Engineer: The target is the UPF0178 protein JMA_21720 from Jeotgalibacillus: MEQDKNISIYVDADACPGEIKNKIMTYISKADIRFVATYNHYSANEDQTLWTYIDAGSEAVDMYILNRVKAGDLVITQDIGLASLVLPKGVYAISPRGKEYNQDTIETSLSFRYLYQEERKKGRFHSGPKKVSKNDLDKFTASLKKFFD

The starting design is a 72-residue minibinder: MKEKIISKKKFKKIFKEFLKKLPKSIHKRAIKLFERLLKRFDPNQEEYSEKEVRYFLFYIFSKFKKEILASQ

Co-folded model of the target and the binder:
Amino acid sequence: MEQDKNISIYVDADACPGEIKNKIMTYISKADIRFVATYNHYSANEDQTLWTYIDAGSEAVDMYILNRVKAGDLVITQDIGLASLVLPKGVYAISPRGKEYNQDTIETSLSFRYLYQEERKKGRFHSGPKKVSKNDLDKFTASLKKFFD
Amino acid sequence: MKEKIISKKKFKKIFKEFLKKLPKSIHKRAIKLFERLLKRFDPNQEEYSEKEVRYFLFYIFSKFKKEILASQ
């Protein structure tokens, strides 16, 4: 028996590319999937039975997810702040680019120097959402498969 | 290895010391976020691991990092 009908995947979907969402959906039979976004990312084209839209800022998305996750669940997010909140609850986290957040990854990233460097790398007008590379999709696919293995 | 356990009362004291190192302009918003975080994470939790304390403080810092860095 697969052990996972009690497993939920929560997706911080504000910055989640469509190819990544499609890959997550291939696990619909193995997990309850919930996409969480702010209303400024609303799309009528999405399956509304799997989406929850929050009428507040990004912290409200974080709090929605944090309030519902339980040990063994998976969170998909690019926000290391959210990842750092869920890990102590026994929740797994991976980024849409395939980065697995774990104790070692988080401890390396907890430096304020690291956050300062990451802020400098982000251009305020670095254009819209980056296209997902084949390498990013492959890395994410591998990380997601590893979680269910 | 021994996991250090921090009472909720001591965690609030640690947060107050952490807050002193941040620009006063964000203190009110950071306090609100900390209170919301404790409530939403687990309102009945009275003891925290050292990792949980560090991760909560990191989360709060991460939400104000632009304002904190601009004050440097």
């Amino acid at each position: 028996m697969e052990q996972d009908k009690n497993i939920s995947i929560y997706v911080d979907a504000d910055a989640c590319p469509g190819e990544i969402k499609n890959k997550i959906m291939t696990y619909i039979s193995k997990a309850d999937i919930r996409f969480v976004a702010t209303y400024n990312h609303y799309s009528a084209n999405e399956d509304q039975t799997l989406w929850t839209y929050i009428d507040a800022g990004s912290e409200a998305v974080d709090m929605y997810i944090l309030n519902r996750v339980k040990a063994g669940d998976l969170v998909i997010t690019q926000d290391i702040g959210l990842a750092s909140l869920v890990l102590p609850k026994g929740v797994y986290a991976i980024s849409p680019r395939g980065k697995e957040y774990n104790q070692d990854t988080i401890e390396t990233s907890l430096s304020f120097r690291y956050l300062y460097q990451e802020e400098r790398k982000k251009g305020r007008f670095h254009s819209g959402p980056k296209k997902v590379s084949k390498n990013d999709l492959d890395k994410f696919t591998a990380s997601l498969k590893k979680f269910f293995d | 290895m021994k996991e250090k356990i921090i009472s909720k009362k001591k965690f609030k004291k640690i947060f107050k010391e952490f807050l002193k190192k941040l620009p006063k302009s964000i203190h009110k918003r950071a306090i609100k976020l900390f209170e919301r975080l404790l409530k939403r994470f687990d309102p009945n939790q009275e003891e925290y691991s050292e990792k949980e304390v560090r991760y909560f403080l990191f989360y709060i810092f991460s939400k104000f990092k632009k304002e904190i860095l601009a004050s440097q």

What does the site look like?

Analyst: Every structure and outcome here is computed, with no laboratory measurement behind it. The target offers a largely helical surface, with nonpolar M63, I80, L85, P88, L110 and L115 bordered by acidic E59, D62, D79 and E107. The binder's third helix lays Y55, F56, F58 and Y59 across it, while its K63 and R54 form salt bridges. Its second helix covers the area around target M63.

Engineer: Would you expect the binder replacements Y55→N, K66→N and L69→S to help it engage the target?

Analyst: No, predicted engagement seems unaffected, so the start remains the baseline. Binder Y55 spreads over target S84, P88, I106, E107 and L110, whereas asparagine reaches only S84, hydrogen-bonding to its backbone. The other replacements give up contact with target E119. The contacts don't explain why so much can go at no apparent cost.

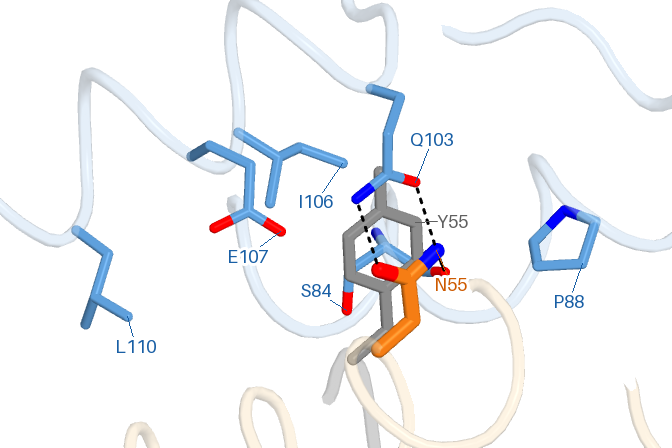
Binder Y55→N near target S84, P88 and E107, with the old side chain gray, the new one orange and target residues blue. These views use one predicted model apiece and draw its polar contacts as dashes; the description keeps to bonds found in a majority of the models.

Engineer: Is the variant with F41→E, K51→S and Y59→V a poorer binder than the baseline?

Analyst: Yes, it is predicted to be poorer, and it has no reliable placement on the target. In the baseline, binder F41 rests on target L66 and K89, and binder K51 hydrogen-bonds to target Q103. Binder Y59 lies against target M63, G81 and L85 and hydrogen-bonds to D62. Valine lacks both the reach and the hydroxyl for that, though any of these replacements could be responsible.

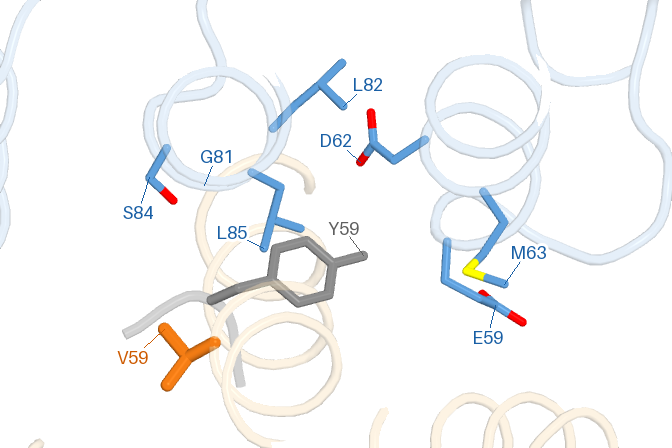
Binder Y59→V, with target D62, M63, G81 and L85.

Engineer: Would L37→I, F58→I and F61→M be worth keeping?

Analyst: Not especially; modelled binding barely changes. Binder I37 keeps target M63 but loses L85. At binder position 58, isoleucine retains target L110 and trades I80, S109 and L115 for S84 and I106. Binder M61 extends from target L115 to L110 and F112. All remain hydrophobic, which may let the surface repack without penalty.

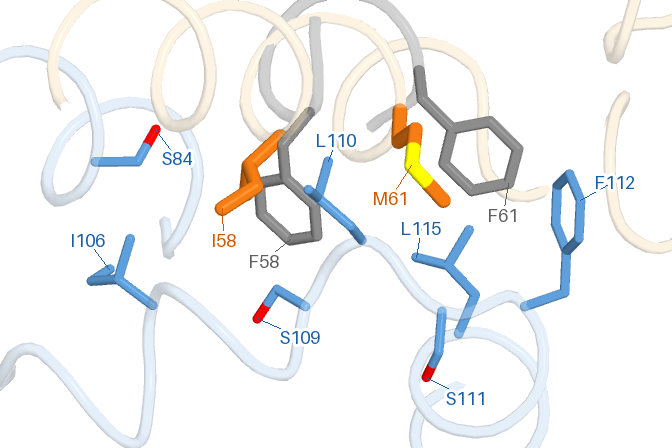
Binder F58→I and F61→M, with target S84, I106, L110, F112 and L115.

Engineer: Should F18→Y, K63→E and L69→F help engagement?

Analyst: No, they are expected to hinder it, and the bound arrangement becomes uncertain. Binder F18 has no consistent target contact in the baseline, and binder L69 touches target E119. The likeliest cause is K63→E, which removes salt bridges to target D62 and D79 and would put a negative charge beside them, but this round doesn't isolate it.

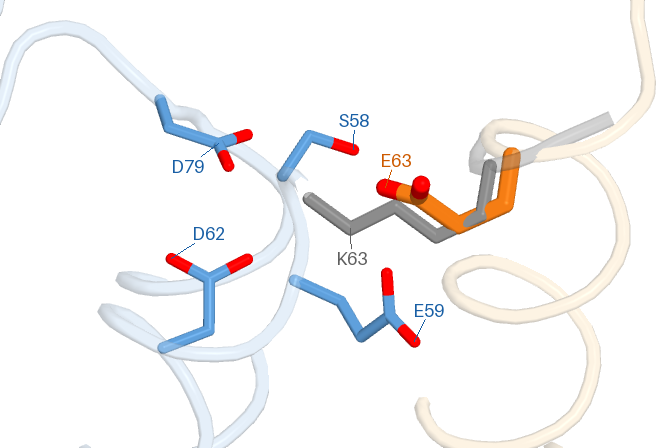
Binder K63→E, with target E59, D62 and D79.

Engineer: Does the combination of F61→Y and K63→R make a poorer binder?

Analyst: No, an equivalent one in the predictions. Like lysine, binder R63 lies against target E59 and pairs with D62 and D79, suggesting that either positive side chain serves. Binder Y61 keeps target L115 and adds F112, with no net benefit.

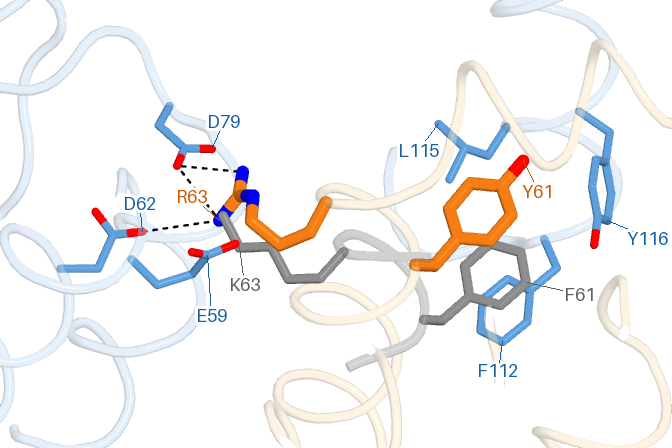
Binder K63→R and F61→Y, with target D62, D79, F112 and L115.

Engineer: If E52→I and F61→P were adopted, would binding benefit?

Analyst: Not really; computed binding stays about level. Binder I52 reaches target P88, where glutamate has no steady contact, and binder P61 touches target F112 instead of L115. Binder R40 also picks up target N67. Proline usually strains a helix, so its apparent tolerance here deserves caution.

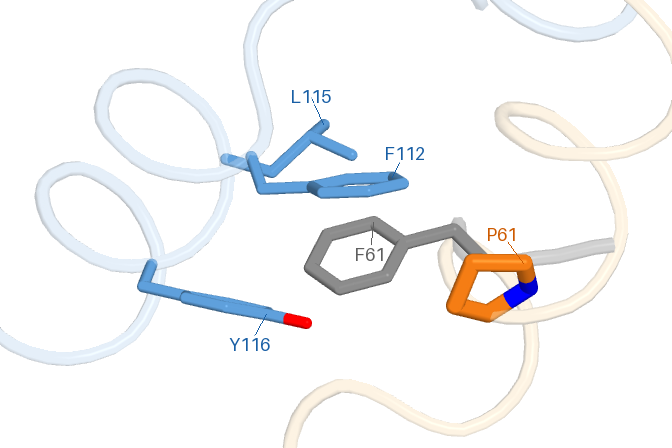
Binder F61→P, with target F112, L115 and Y116.

Engineer: Would you expect E52→L, Y55→Q and K66→N to help?

Analyst: No, predicted engagement is much the same. Binder L52 grazes target P88, and binder N66 only brushes target E119. Of the tyrosine's broad footprint, glutamine keeps just target L110. New contacts, including binder Q72 against target Y116, may compensate. Again, this baseline seems able to spare the ring at position 55.

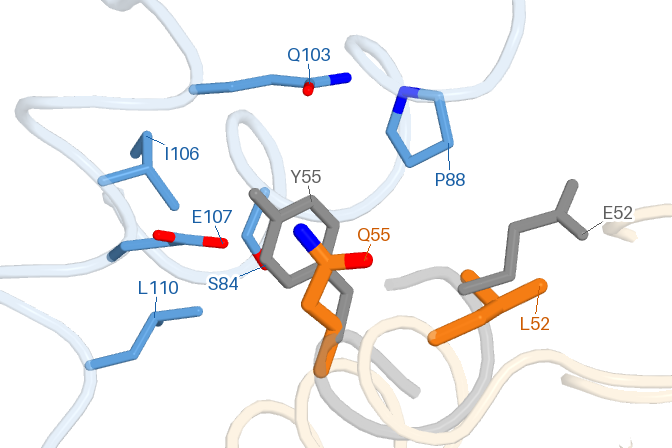
Binder Y55→Q and E52→L, with target S84, P88, E107 and L110.

Engineer: Is F18→L, on its own, a poorer binder than the baseline?

Analyst: No, it is modelled as equivalent. This position is in the binder's first helix, and neither side chain holds a lasting contact with the target here. A few contacts shift elsewhere, but one hydrophobic residue appears to stand in for the other.

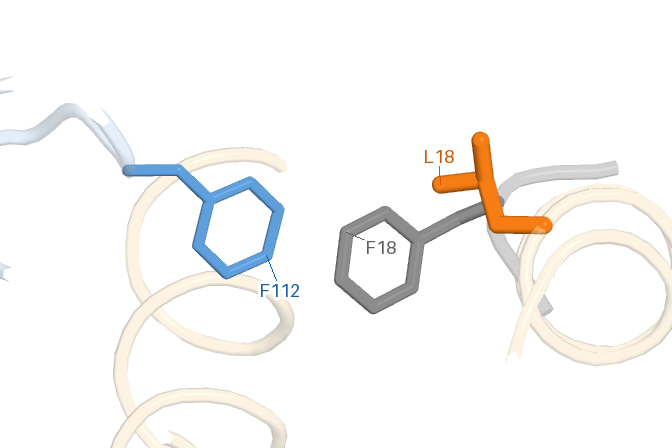
Binder F18→L, with target F112.

Engineer: Would F58→D be worth keeping for binding purposes?

Analyst: No, predicted binding declines, and no dependable binding mode emerges. Binder F58 sits among target I80, S109, L110 and L115. Aspartate probably fails there because it takes away a broad nonpolar surface and brings a charge that is costly to bury. Isoleucine, tolerated in an earlier combination, at least stays hydrophobic.

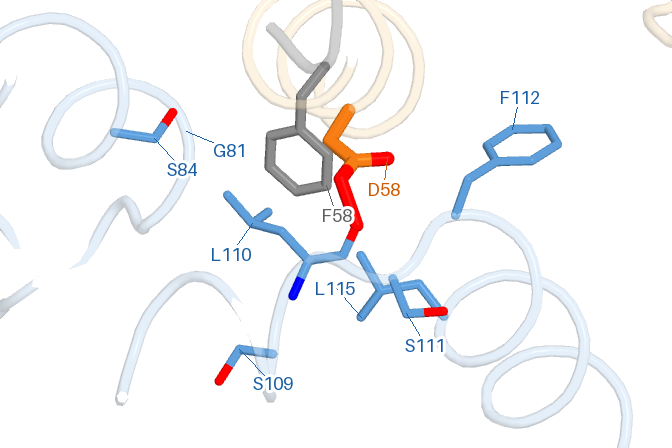
Binder F58→D, with target S109, L110 and L115.

Engineer: Would you expect R40→N to help this binder engage the target?

Analyst: Yes, the predicted gain is large, and this becomes the baseline. Binder R40, in the second helix, rests on target M63, while asparagine contacts both M63 and N67. A compact, neutral amide may fit there better than a long, charged side chain. Touching target N67 is unlikely to be the whole explanation, since arginine does so in an earlier round that brings no gain.

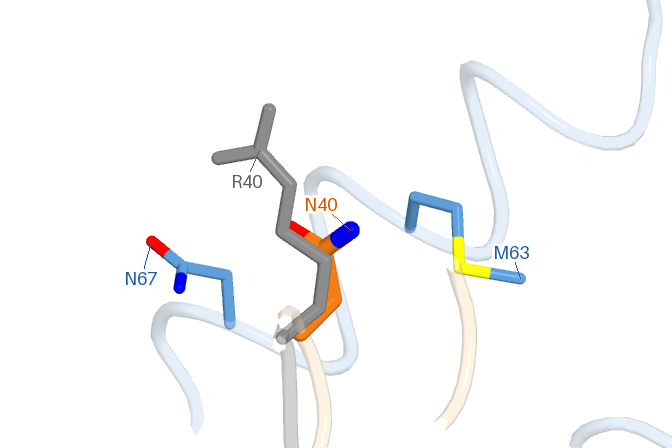
Binder R40→N, with target M63 and N67.

Engineer: With N40 carried forward, does adding F41→Y and K51→R give a poorer binder?

Analyst: No, a better one by prediction, and both join the baseline. Binder Y41 keeps the contact and backbone hydrogen bond with target K89 but leaves L66. Binder R51 preserves the hydrogen bond to target Q103 and now also lies against that residue and P88. Arginine's broader tip may cover this edge better, though the credit belongs to the pair.

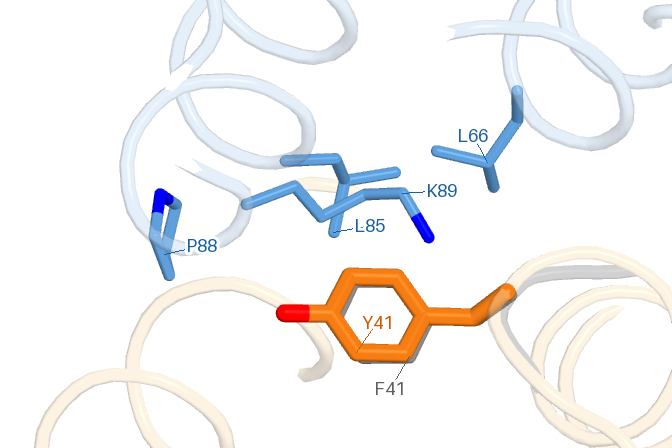
Binder F41→Y, with target L66, L85, P88 and K89.

Engineer: Would E52→M, F58→I and S62→Y be worth adopting?

Analyst: No, computed binding falls sharply. Binder position 52 touches target P88 either way. Binder F58 now covers target I80, G81, S84, S109, L110 and L115, whereas isoleucine meets only L110 and F112. Binder S62 skims target G81 and L115, and tyrosine there presses on L115. Since F58→I is tolerated in an earlier setting, bulk at position 62 is a plausible cause, alone or together with the lost ring.

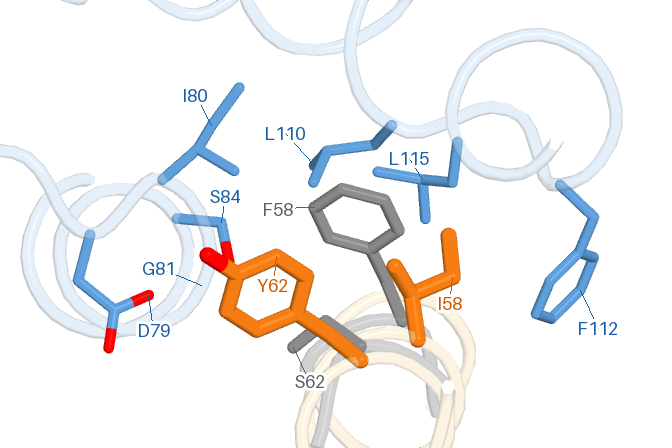
Binder F58→I and S62→Y, with target I80, G81, L110, F112 and L115.

Engineer: Should N40→Q, K63→S and K66→D help engagement?

Analyst: No, they are predicted to hinder it. Binder Q40 keeps target M63 and N67 and even hydrogen-bonds to the latter. But binder S63 loses the salt bridges to target D62 and D79, and binder D66 puts a negative charge near target E119, where lysine rests in the baseline. A poorer charge match is the likely reason.

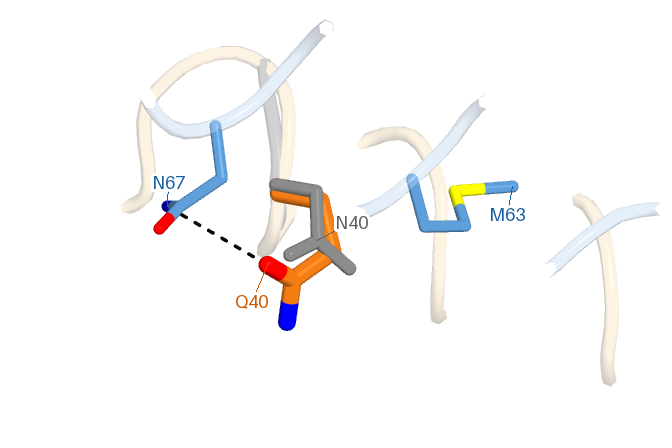
Binder N40→Q, with target M63 and N67.

Engineer: Is the variant with R36→K and F61→Y poorer than the baseline?

Analyst: No, its modelled binding is equivalent, so the baseline stands. Binder K36 stays on target M63 but lacks arginine's hydrogen bond to the backbone of target S58. Binder Y61 holds target L115 while losing F112 and Y116. Those lost contacts seem dispensable here.

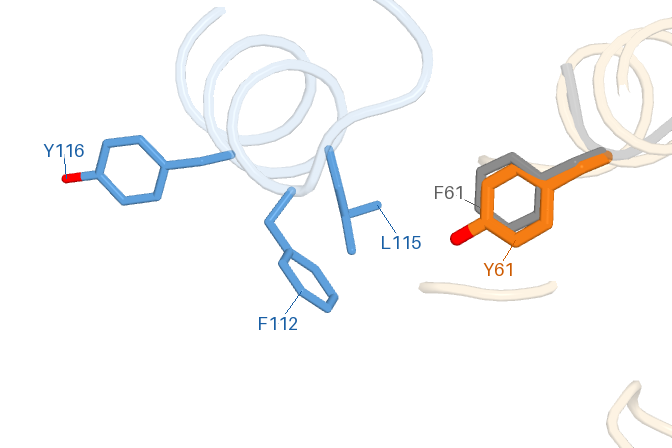
Binder F61→Y, with target F112, L115 and Y116.

Engineer: If R36→M, F61→Y and K65→E were adopted, would they be worth keeping?

Analyst: Yes, predicted binding improves, and all three enter the baseline. Binder M36 offers target M63 a nonpolar partner, and binder Y61 lies against target S111 and L115. Binder K65 touches target E119 but sits near the like charge of K122; glutamate removes that pairing and hydrogen-bonds to target S111. F61→Y also appears in rounds with no gain, which points toward the other replacements or the combination.

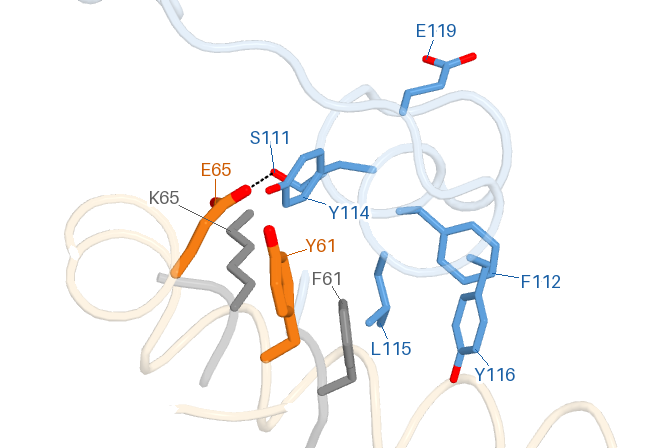
Binder F61→Y and K65→E, with target S111, L115 and E119.

Engineer: Would you expect M36→Y, R51→L and Y55→V to help?

Analyst: No, they are expected to weaken engagement, and the binder shifts on the target. Binder Y36 still meets target M63, but binder L51 cannot keep the hydrogen bond to target Q103. Binder V55 touches target S84, L85 and P88, giving up I106, F112 and the hydrogen bond to E107. Losing those polar links together may matter, since earlier rounds remove Y55 with no net cost.

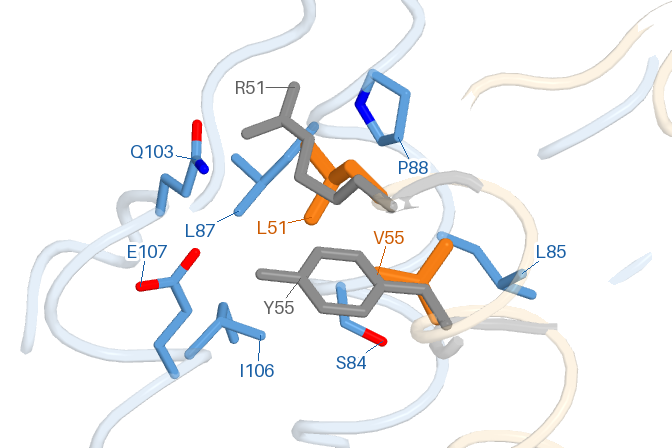
Binder Y55→V and R51→L, with target S84, P88, Q103 and E107.

Engineer: Do L33→T, N40→D and S62→Q make a poorer binder?

Analyst: Yes, poorer in the predictions, despite new hydrogen bonds. Binder T33 adds one to target E59, which leucine only touches. Binder D40 keeps target M63 and N67 and bonds to the latter backbone to backbone. Binder Q62 bonds to target D79 and the backbone of G81, a residue serine hardly reaches. The contacts don't settle the cause, though an added negative charge at position 40 or crowding at 62 could contribute.

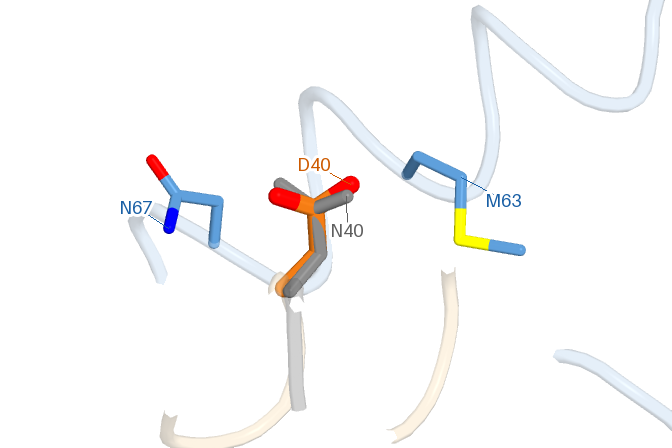
Binder N40→D, with target M63 and N67.

Engineer: Which design ranks highest overall?

Analyst: The one carrying R36→M, R40→N, F41→Y, K51→R, F61→Y and K65→E. It is predicted to bind far better than the start, with a confidently modelled interface. Its sequence is: MKEKIISKKKFKKIFKEFLKKLPKSIHKRAIKLFEMLLKNYDPNQEEYSEREVRYFLFYIYSKFEKEILASQ

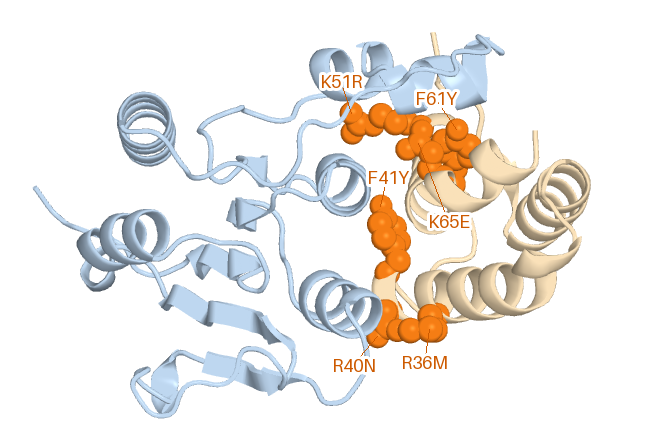
The whole final complex, with the target pale blue, the binder pale orange and side chains that differ from the start as orange spheres.

Engineer: So what does this target want from a binder?

Analyst: The predictions favor a nonpolar centre on the binder's third helix. Binder F58 covers target I80 and L115, binder F56 meets target L85, and binder Y59 lies over target M63 and L85 while hydrogen-bonding to D62. Around that centre, they favor lysine or arginine at binder position 63, facing target D62 and D79. The top design also pairs binder R54 with target E107 and binder R51 with target Q103.

The clearest single preference is asparagine at binder position 40, against target M63 and N67. Binder M36, Y41, R51, Y61 and E65 are favored only as members of groups. Binder position 61 accepts varied side chains, and Y55, for all its contacts, is replaceable in the starting design.

The predictions argue against aspartate at binder position 58. Less certainly, because those replacements come in combinations, they also disfavor losing the positive charge at 63, shrinking Y59, enlarging S62, or stripping the hydrogen-bonding groups from 51 and 55 together.